# Design review: a nanobody against a DUF2277 domain-containing protein

The target was a DUF2277 domain-containing protein, and the sequence used may represent one domain of it. The site comprised an N-terminal loop with the start of the following helix, the acidic end of a later helix, and the proline-containing loop beyond it.

Target sequence: MCRNIRTLHNFDPPATNDEVHAAALQYVRKVSGSTRPSAANQAVFDRAVEEIAHITRHLLEDLVTSAPPKDRETEAAKARARARAEVRYGRTG

Starting nanobody (VHH) sequence: QLQLVESGGGLVQAGGSMRLSCAASRNVINSLVGWHRQAPGKQRELVAKIYNGWPKYADSVKGRFTISRDNTKNTVYLQMNSLKVEDTAVYYCAAYSYDYASYYWGQGTQVTVSS

Predicted starting complex, target first:
Amino acid sequence: MCRNIRTLHNFDPPATNDEVHAAALQYVRKVSGSTRPSAANQAVFDRAVEEIAHITRHLLEDLVTSAPPKDRETEAAKARARARAEVRYGRTG
Amino acid sequence: QLQLVESGGGLVQAGGSMRLSCAASRNVINSLVGWHRQAPGKQRELVAKIYNGWPKYADSVKGRFTISRDNTKNTVYLQMNSLKVEDTAVYYCAAYSYDYASYYWGQGTQVTVSS
Repeated sequence: MCRNIRTLHNFDPPATNDEVHAAALQYVRKVSGSTRPSAANQAVFDRAVEEIAHITRHLLEDLVTSAPPKDRETEAAKARARARAEVRYGRTG
Repeated sequence: QLQLVESGGGLVQAGGSMRLSCAASRNVINSLVGWHRQAPGKQRELVAKIYNGWPKYADSVKGRFTISRDNTKNTVYLQMNSLKVEDTAVYYCAAYSYDYASYYWGQGTQVTVSS
């Protein structure tokens, strides 16, 4: 059950802690091959997620760009419109 | 950890100009930094923000206010021209930090525009 890790940088409003944590969790799930760790691996798994989330927050804090920030509501509206278009054309060809 | 200190407020005549400063305790060049204001009895509202060098303004201040920053001083400015009595408010500086996943706020500076 793999989800794409979405771009978090340069959005307005900025990425939340929950979004960063979810990205770190998805990464650890993918590379560990485990959606849910065994009891024996729970501590190692949780630590990896927290450390990756922490480093990711530092990355987002320190990245530099001259590109205009993406408006989160505008980008969400574009994604909804694309999904509706794909359903409309992709169902019956 | 992030501290913001506003300065530059005071009393000014309508039509006049004033520059507010927001000094940050660390580098905020890559941060979303904004000025908000709160008039008595009203909700705090965004006035201007700058994010990665890109400013945005509330409609009520476009053409009159300019947000800028001096990266060498960790300072963000709000230049306010053609001031109106309606601009009277406490002005707050705010910055977002990914490290703490939260906005940090200054204590505010009073701007009073007299007719």

All structures and binding outcomes described here were computed, not measured. Residues are numbered sequentially along each chain, not by an antibody scheme.

In the starting model, the binder's CDR1 placed L32 against target P14, R26 in a salt bridge with target E61, and N30 along the target's D62 to V64. CDR2 spanned both target loops through K49, Y51, N52 and W54. CDR3 used Y96, Y98, D99 and A101 to reach from target P14, A15 and N17 across to the helix bearing H58 and E61. Each variant was made from the best design so far, called the incumbent, and ranked against it.

## The CDR3 and CDR2 contact patches

Predicted binding by the Y98H variant resembled that of the incumbent, so tyrosine stayed. Like tyrosine, histidine lay against target P14, A15, L60 and E61, with a backbone hydrogen bond to E61. Elsewhere, binder W54 lost its packing with target S66. A smaller aromatic ring apparently sufficed between the loop and the helix.

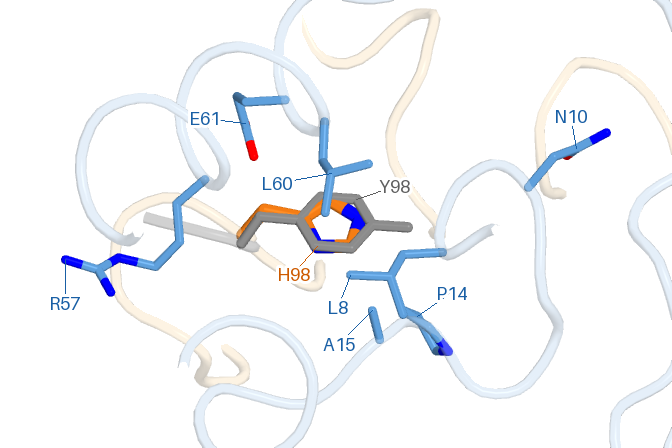
Y98H near target P14, A15, L60 and E61, with the old side chain gray, the new one orange and target residues blue. Each close-up shows one of several predicted models, with close polar atoms joined by dashes; the text counts only contacts that most of the models share.

The N52R form of the binder was predicted to grip the target far less tightly and was set aside. Asparagine had hydrogen-bonded to target N10 and rested against T65. With arginine, the complex could not be modelled reliably, so crowding by the much longer side chain was only a plausible explanation.

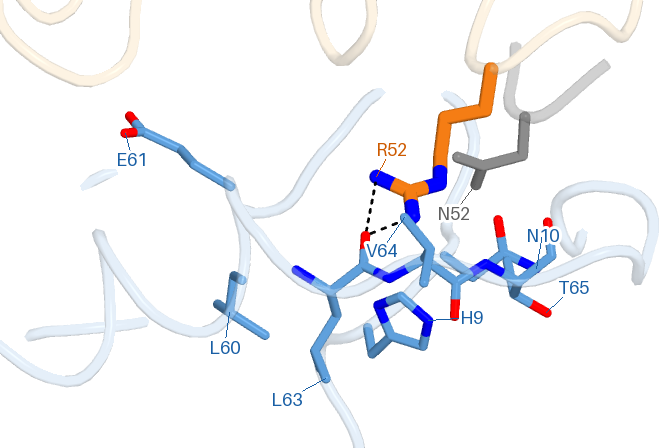
N52R with target residues including H9, N10, V64 and T65.

The W54M variant, built from the incumbent, was computed to be the weaker binder. Tryptophan had covered the target loop from S66 to P69 and hydrogen-bonded to the backbone of S66 and A67. Methionine gave no dependable structure, but it lacks both the ring NH and the flat face that suits prolines, which probably mattered.

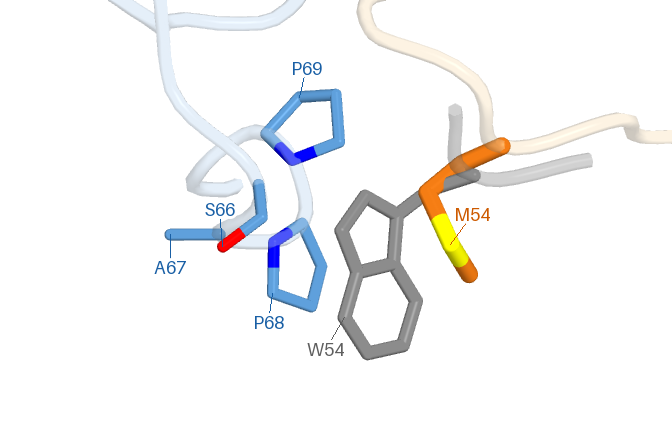
W54M beside target S66, A67, P68 and P69.

A101E, when placed in the incumbent, seemed highly unfavorable to predicted binding. Alanine had touched target N17, and the variant's placement on the target was uncertain. Glutamate may have been too bulky there, or its charge unwelcome in a loop that already held binder D99 near target E61.

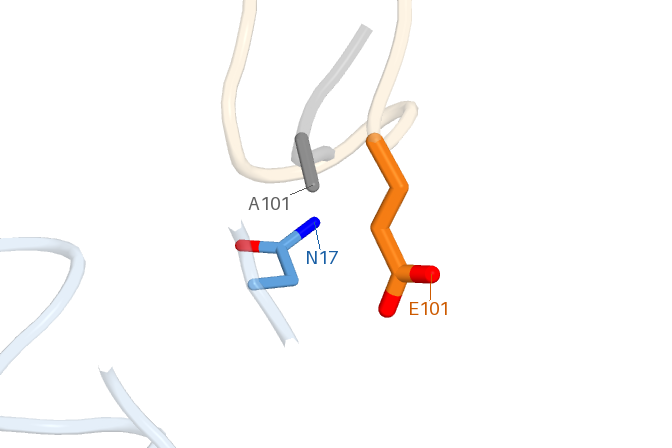
A101E beside target N17.

## The helix around target E61

The binder bearing D99V outperformed the incumbent in the predictions and took its place. Aspartate had hydrogen-bonded to target H58, but it also put a negative charge close to target E61. Valine packed against both residues without that charge. Binder S97 gained a hydrogen bond to E61, while binder Y98 lost its packing there. Relief of repulsion plausibly outweighed the lost bond to H58: a hydrogen bond can be a poor bargain if it brings like charges together.

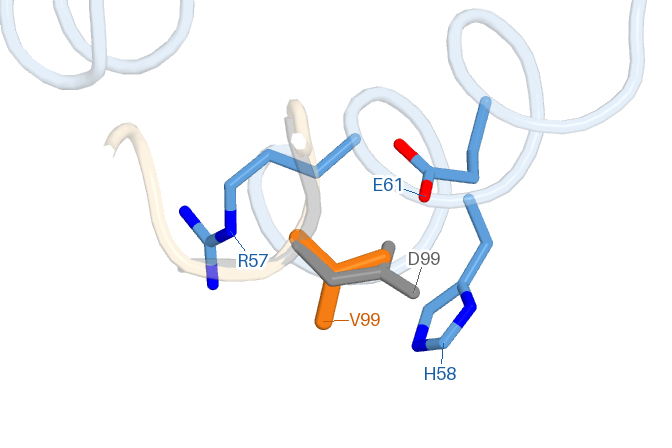
D99V with target R57, H58 and E61.

Predicted binding by the N30K variant surpassed that of the incumbent, and the substitution was carried forward with D99V. Asparagine had hydrogen-bonded to the backbone of target L63 and lain against L63 and V64. Lysine exchanged these contacts for a salt bridge with target D62. A positive side chain probably complemented this acidic end of the helix.

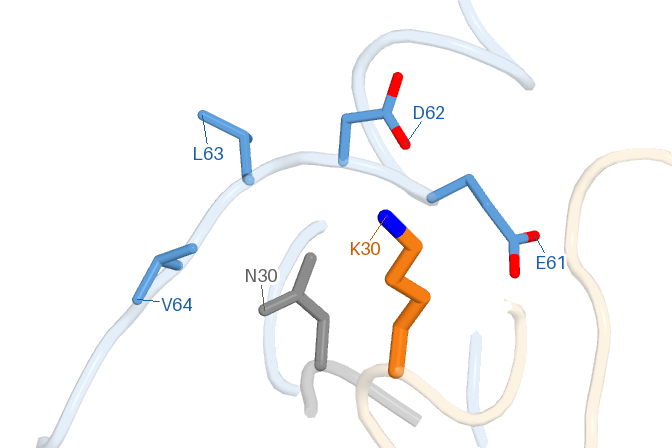
N30K with target E61, D62, L63 and V64.

The Y98E form was expected to hold the target far less tightly and was dropped. In the incumbent, tyrosine contacted target P14, A15, R57, L60 and E61. No trustworthy arrangement emerged for glutamate. It presumably gave up the ring's packing while bringing negative charge back toward E61, a cost that nearby R57 did not appear to offset.

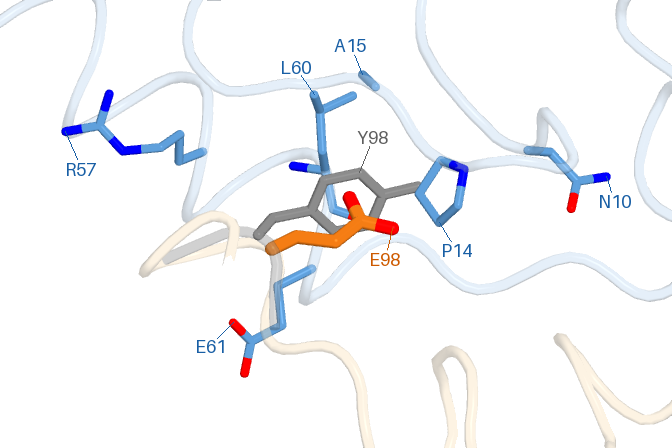
Y98E among target N10, P14, A15, R57, L60 and E61.

## The target's stretch from N10 to N17

The A101G variant was built from the incumbent and was predicted to be the stronger binder, so G101 joined K30 and V99. Alanine had packed against target N17, which glycine only grazed, and binder Y51 gained contact with target N10. These contacts did not clearly explain the gain. Losing the methyl group, or freeing the backbone, may have let CDR3 settle better, which would also fit the poor result with glutamate.

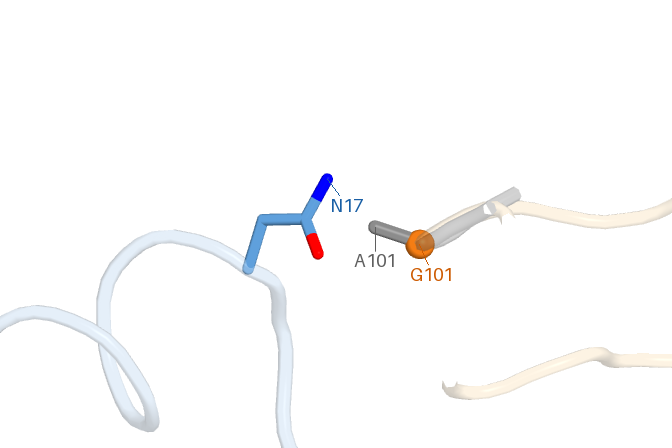
A101G beside target N17.

Y51Q, introduced into this incumbent, appeared unfavorable to modelled binding. Tyrosine had spread across target N10, F11, D12 and P69 and hydrogen-bonded to the F11 backbone. Glutamine preserved that bond and the P69 contact but lost the remaining packing. This suggested that the ring's coverage of the N-terminal loop had value beyond the hydrogen bond.

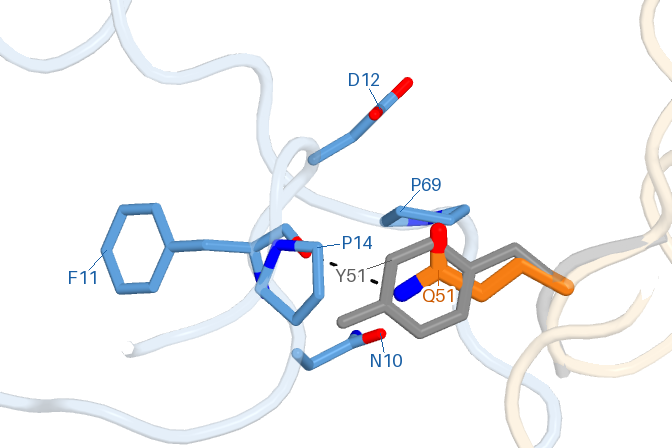
Y51Q with target N10, F11, D12, P14 and P69.

The binder bearing L32G underperformed the incumbent by a wide computed margin. Leucine had pressed against target P14, whereas glycine made no lasting target contact. CDR2 contacts changed too: binder Y51 let go of target N10 and F11 and hydrogen-bonded to D12, while binder N52 gained a bond to the target's A67 backbone. The new polar contacts apparently could not replace nonpolar cover over the proline and the lost Y51 contacts.

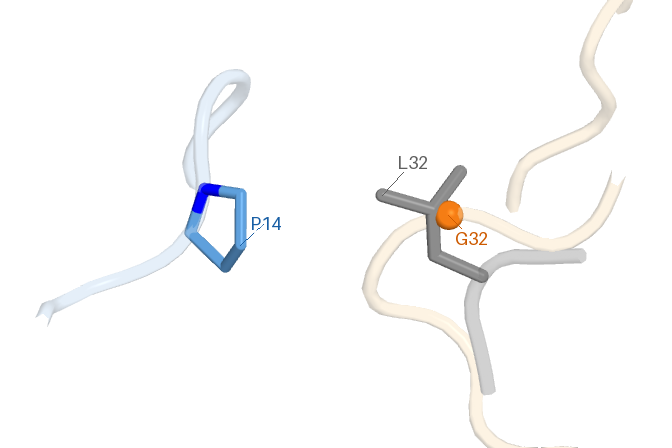
L32G beside target P14.

Predicted binding by the Y98S variant trailed far behind that of the incumbent. The ring's contacts with target P14, A15, R57, L60 and E61 disappeared, and the binder shifted, leaving serine with a backbone-to-backbone hydrogen bond to target N17. Binder Y51 moved from target N10 and F11 onto P14, and binder W54 gained a bond to the target's A67 backbone. Taken with the histidine and glutamate results, this implied that a ring at position 98 helped seat the whole binder.

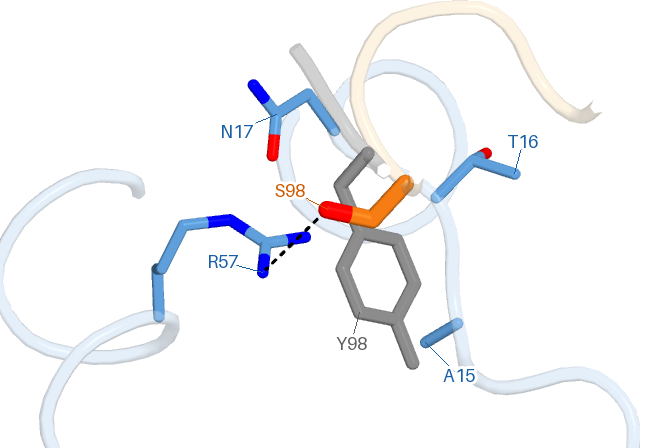
Y98S near target A15, T16, N17 and R57, with the old binder laid onto the new pose.

## CDR3 on either side of binder Y98

The S97T form was predicted to grip the target less tightly, and serine was retained. Both side chains hydrogen-bonded to target E61, and the backbone of binder Y100 even gained a bond to target N17. The contacts therefore did not account for the decline, although threonine's extra methyl group may have strained the loop.

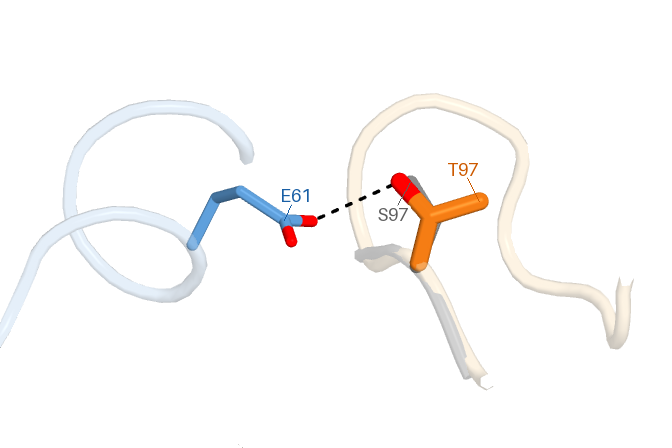
S97T beside target E61.

The Y96L variant, made from the same incumbent, was by far the weaker binder in the predictions. Leucine still touched target P14 but lost tyrosine's hydrogen bond to the A15 backbone. Binder Y98 picked up a bond to that backbone while leaving P14, and binder V99 lost its backbone bond to target E61. New contacts from binder Y51 to target P14 and binder W54 to target A67 did not compensate. Tyrosine's reach and hydroxyl probably helped align CDR3.

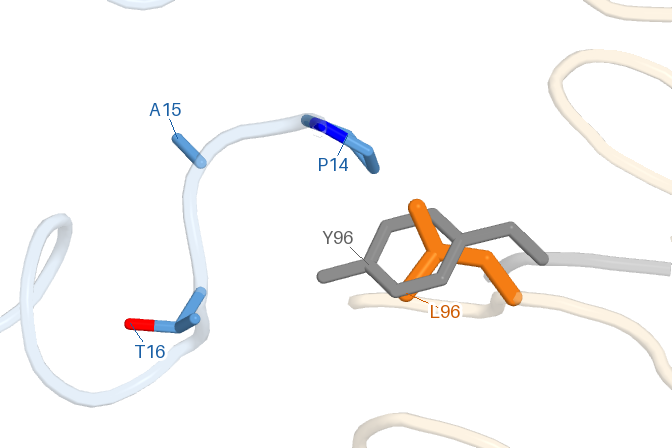
Y96L with target P14, A15 and T16.

Y100L seemed inconsequential for predicted binding, and the incumbent stood. Tyrosine had only brushed target N17. Leucine hydrogen-bonded to N17 through its backbone, an interaction that needs no particular side chain. The ring at this position thus appeared to contribute little to the interface.

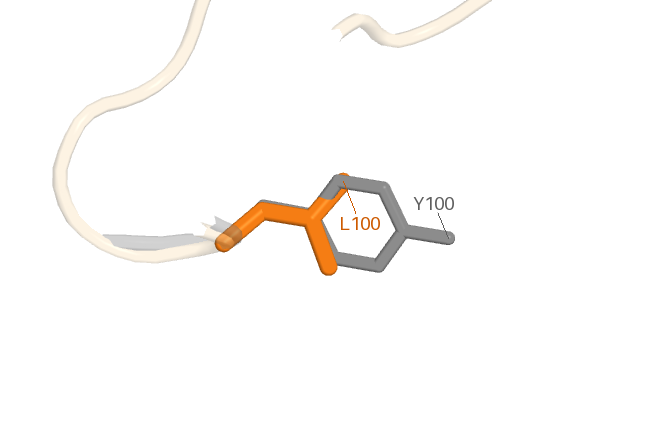
Y100L, with no target residue close enough to be drawn.

The binder bearing S97H fell far short of the incumbent in computed binding. Histidine leaned on target E61 without reproducing serine's hydrogen bond, and the backbone bond from binder V99 to E61 was lost as well. Together with the threonine result, this suggested that position 97 best accommodated a very small hydrogen-bond donor.

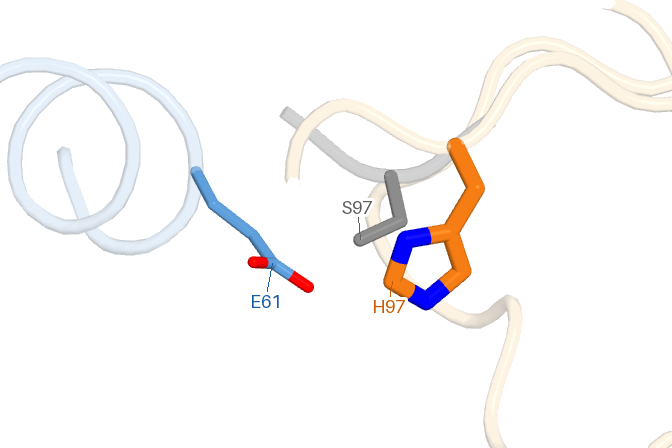
S97H beside target E61.

Modelled binding by the V99P variant trailed that of the incumbent. Proline kept valine's packing against target H58 and E61 but, having no backbone NH, could not donate the hydrogen bond to E61. Binder S97 also lost its bond to E61, and binder Y51 its contact with target N10. The backbone at position 99 therefore seemed to matter along with the side chain.

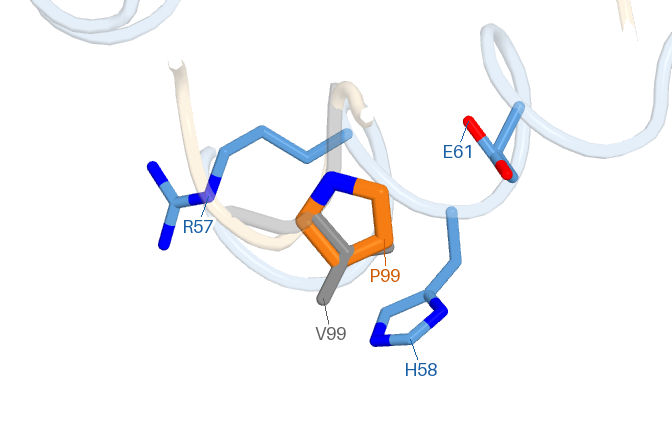
V99P with target R57, H58 and E61.

## CDR1 and CDR2 near the end of the helix

The K30Y form was predicted to grip the target about as tightly as the incumbent, so lysine remained. In this incumbent, lysine made only glancing contact with target E61 and D62, and its earlier salt bridge was no longer evident. Tyrosine packed against E61. The tie suggested that the advantage over asparagine did not strictly require a positive charge, and that packing by a large side chain could serve equally well.

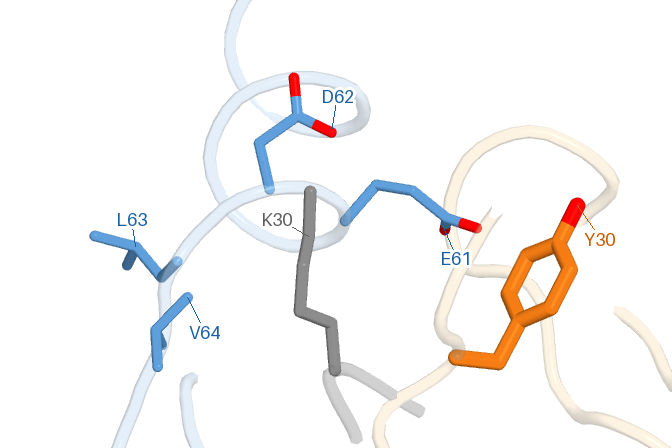
K30Y with target E61, D62, L63 and V64.

The N52I variant was built from the incumbent and was computed to be much the weaker binder. Isoleucine maintained contact with target T65 but lost asparagine's hydrogen bond to target N10. A branched, nonpolar side chain probably left that polar target residue without a partner.

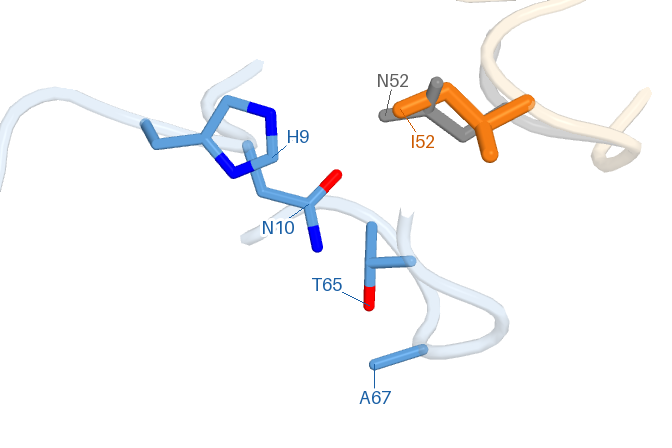
N52I with target H9, N10, T65 and A67.

N52S, placed in the incumbent, appeared to make little difference to predicted binding and was not adopted. Serine kept both the hydrogen bond to target N10 and the contact with T65, although a salt bridge between binder K56 and target D12 was lost. Set beside arginine and isoleucine, it pointed to a need for a compact polar residue able to bond with N10.

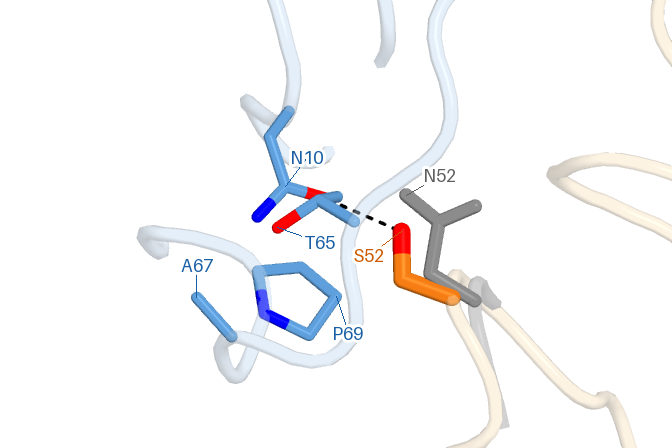
N52S with target N10, T65, A67 and P69.

## The interface as a whole

The best design of the series carried N30K, D99V and A101G. It ranked far above the starting nanobody in predicted binding, and its interface was modelled with confidence.

Final sequence: QLQLVESGGGLVQAGGSMRLSCAASRNVIKSLVGWHRQAPGKQRELVAKIYNGWPKYADSVKGRFTISRDNTKNTVYLQMNSLKVEDTAVYYCAAYSYVYGSYYWGQGTQVTVSS

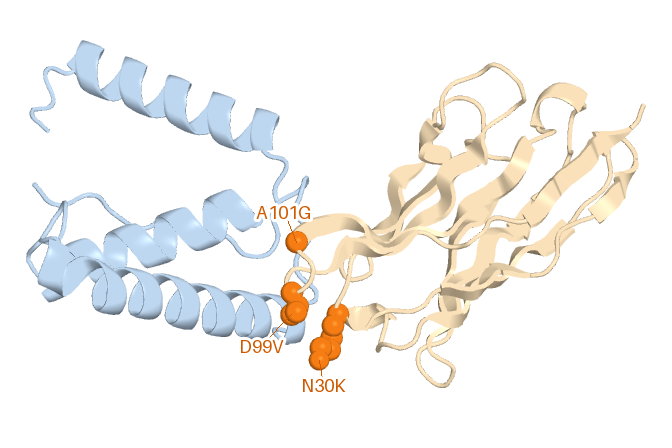
The whole final complex, with the target pale blue, the binder pale orange and the side chains that differ from the start as orange spheres.

The predictions favored a binder that covered the target's loops with aromatic and nonpolar side chains. Binder L32, Y96 and Y98 surrounded target P14, with Y96 also bonding to the A15 backbone, and position 98 accepted either tyrosine or histidine. Binder Y51 bridged the two loops, and W54 lay along target S66 to P69. Position 52 did best with asparagine or serine facing target N10. Binder K49 and K56 formed salt bridges with target D12, though neither was tested by substitution.

At the helix, the predictions favored hydrogen-bond donors around target E61: serine at binder position 97, and an uncharged residue with a free backbone NH, such as valine, at 99. Glycine was preferred at 101, lysine and tyrosine served alike at 30, and position 100 tolerated leucine. They argued against acidic residues at 98, 99 or 101, added bulk at 97, proline at 99, a long or nonpolar side chain at 52, and removing the leucine at 32 or the rings at 51, 54, 96 and 98.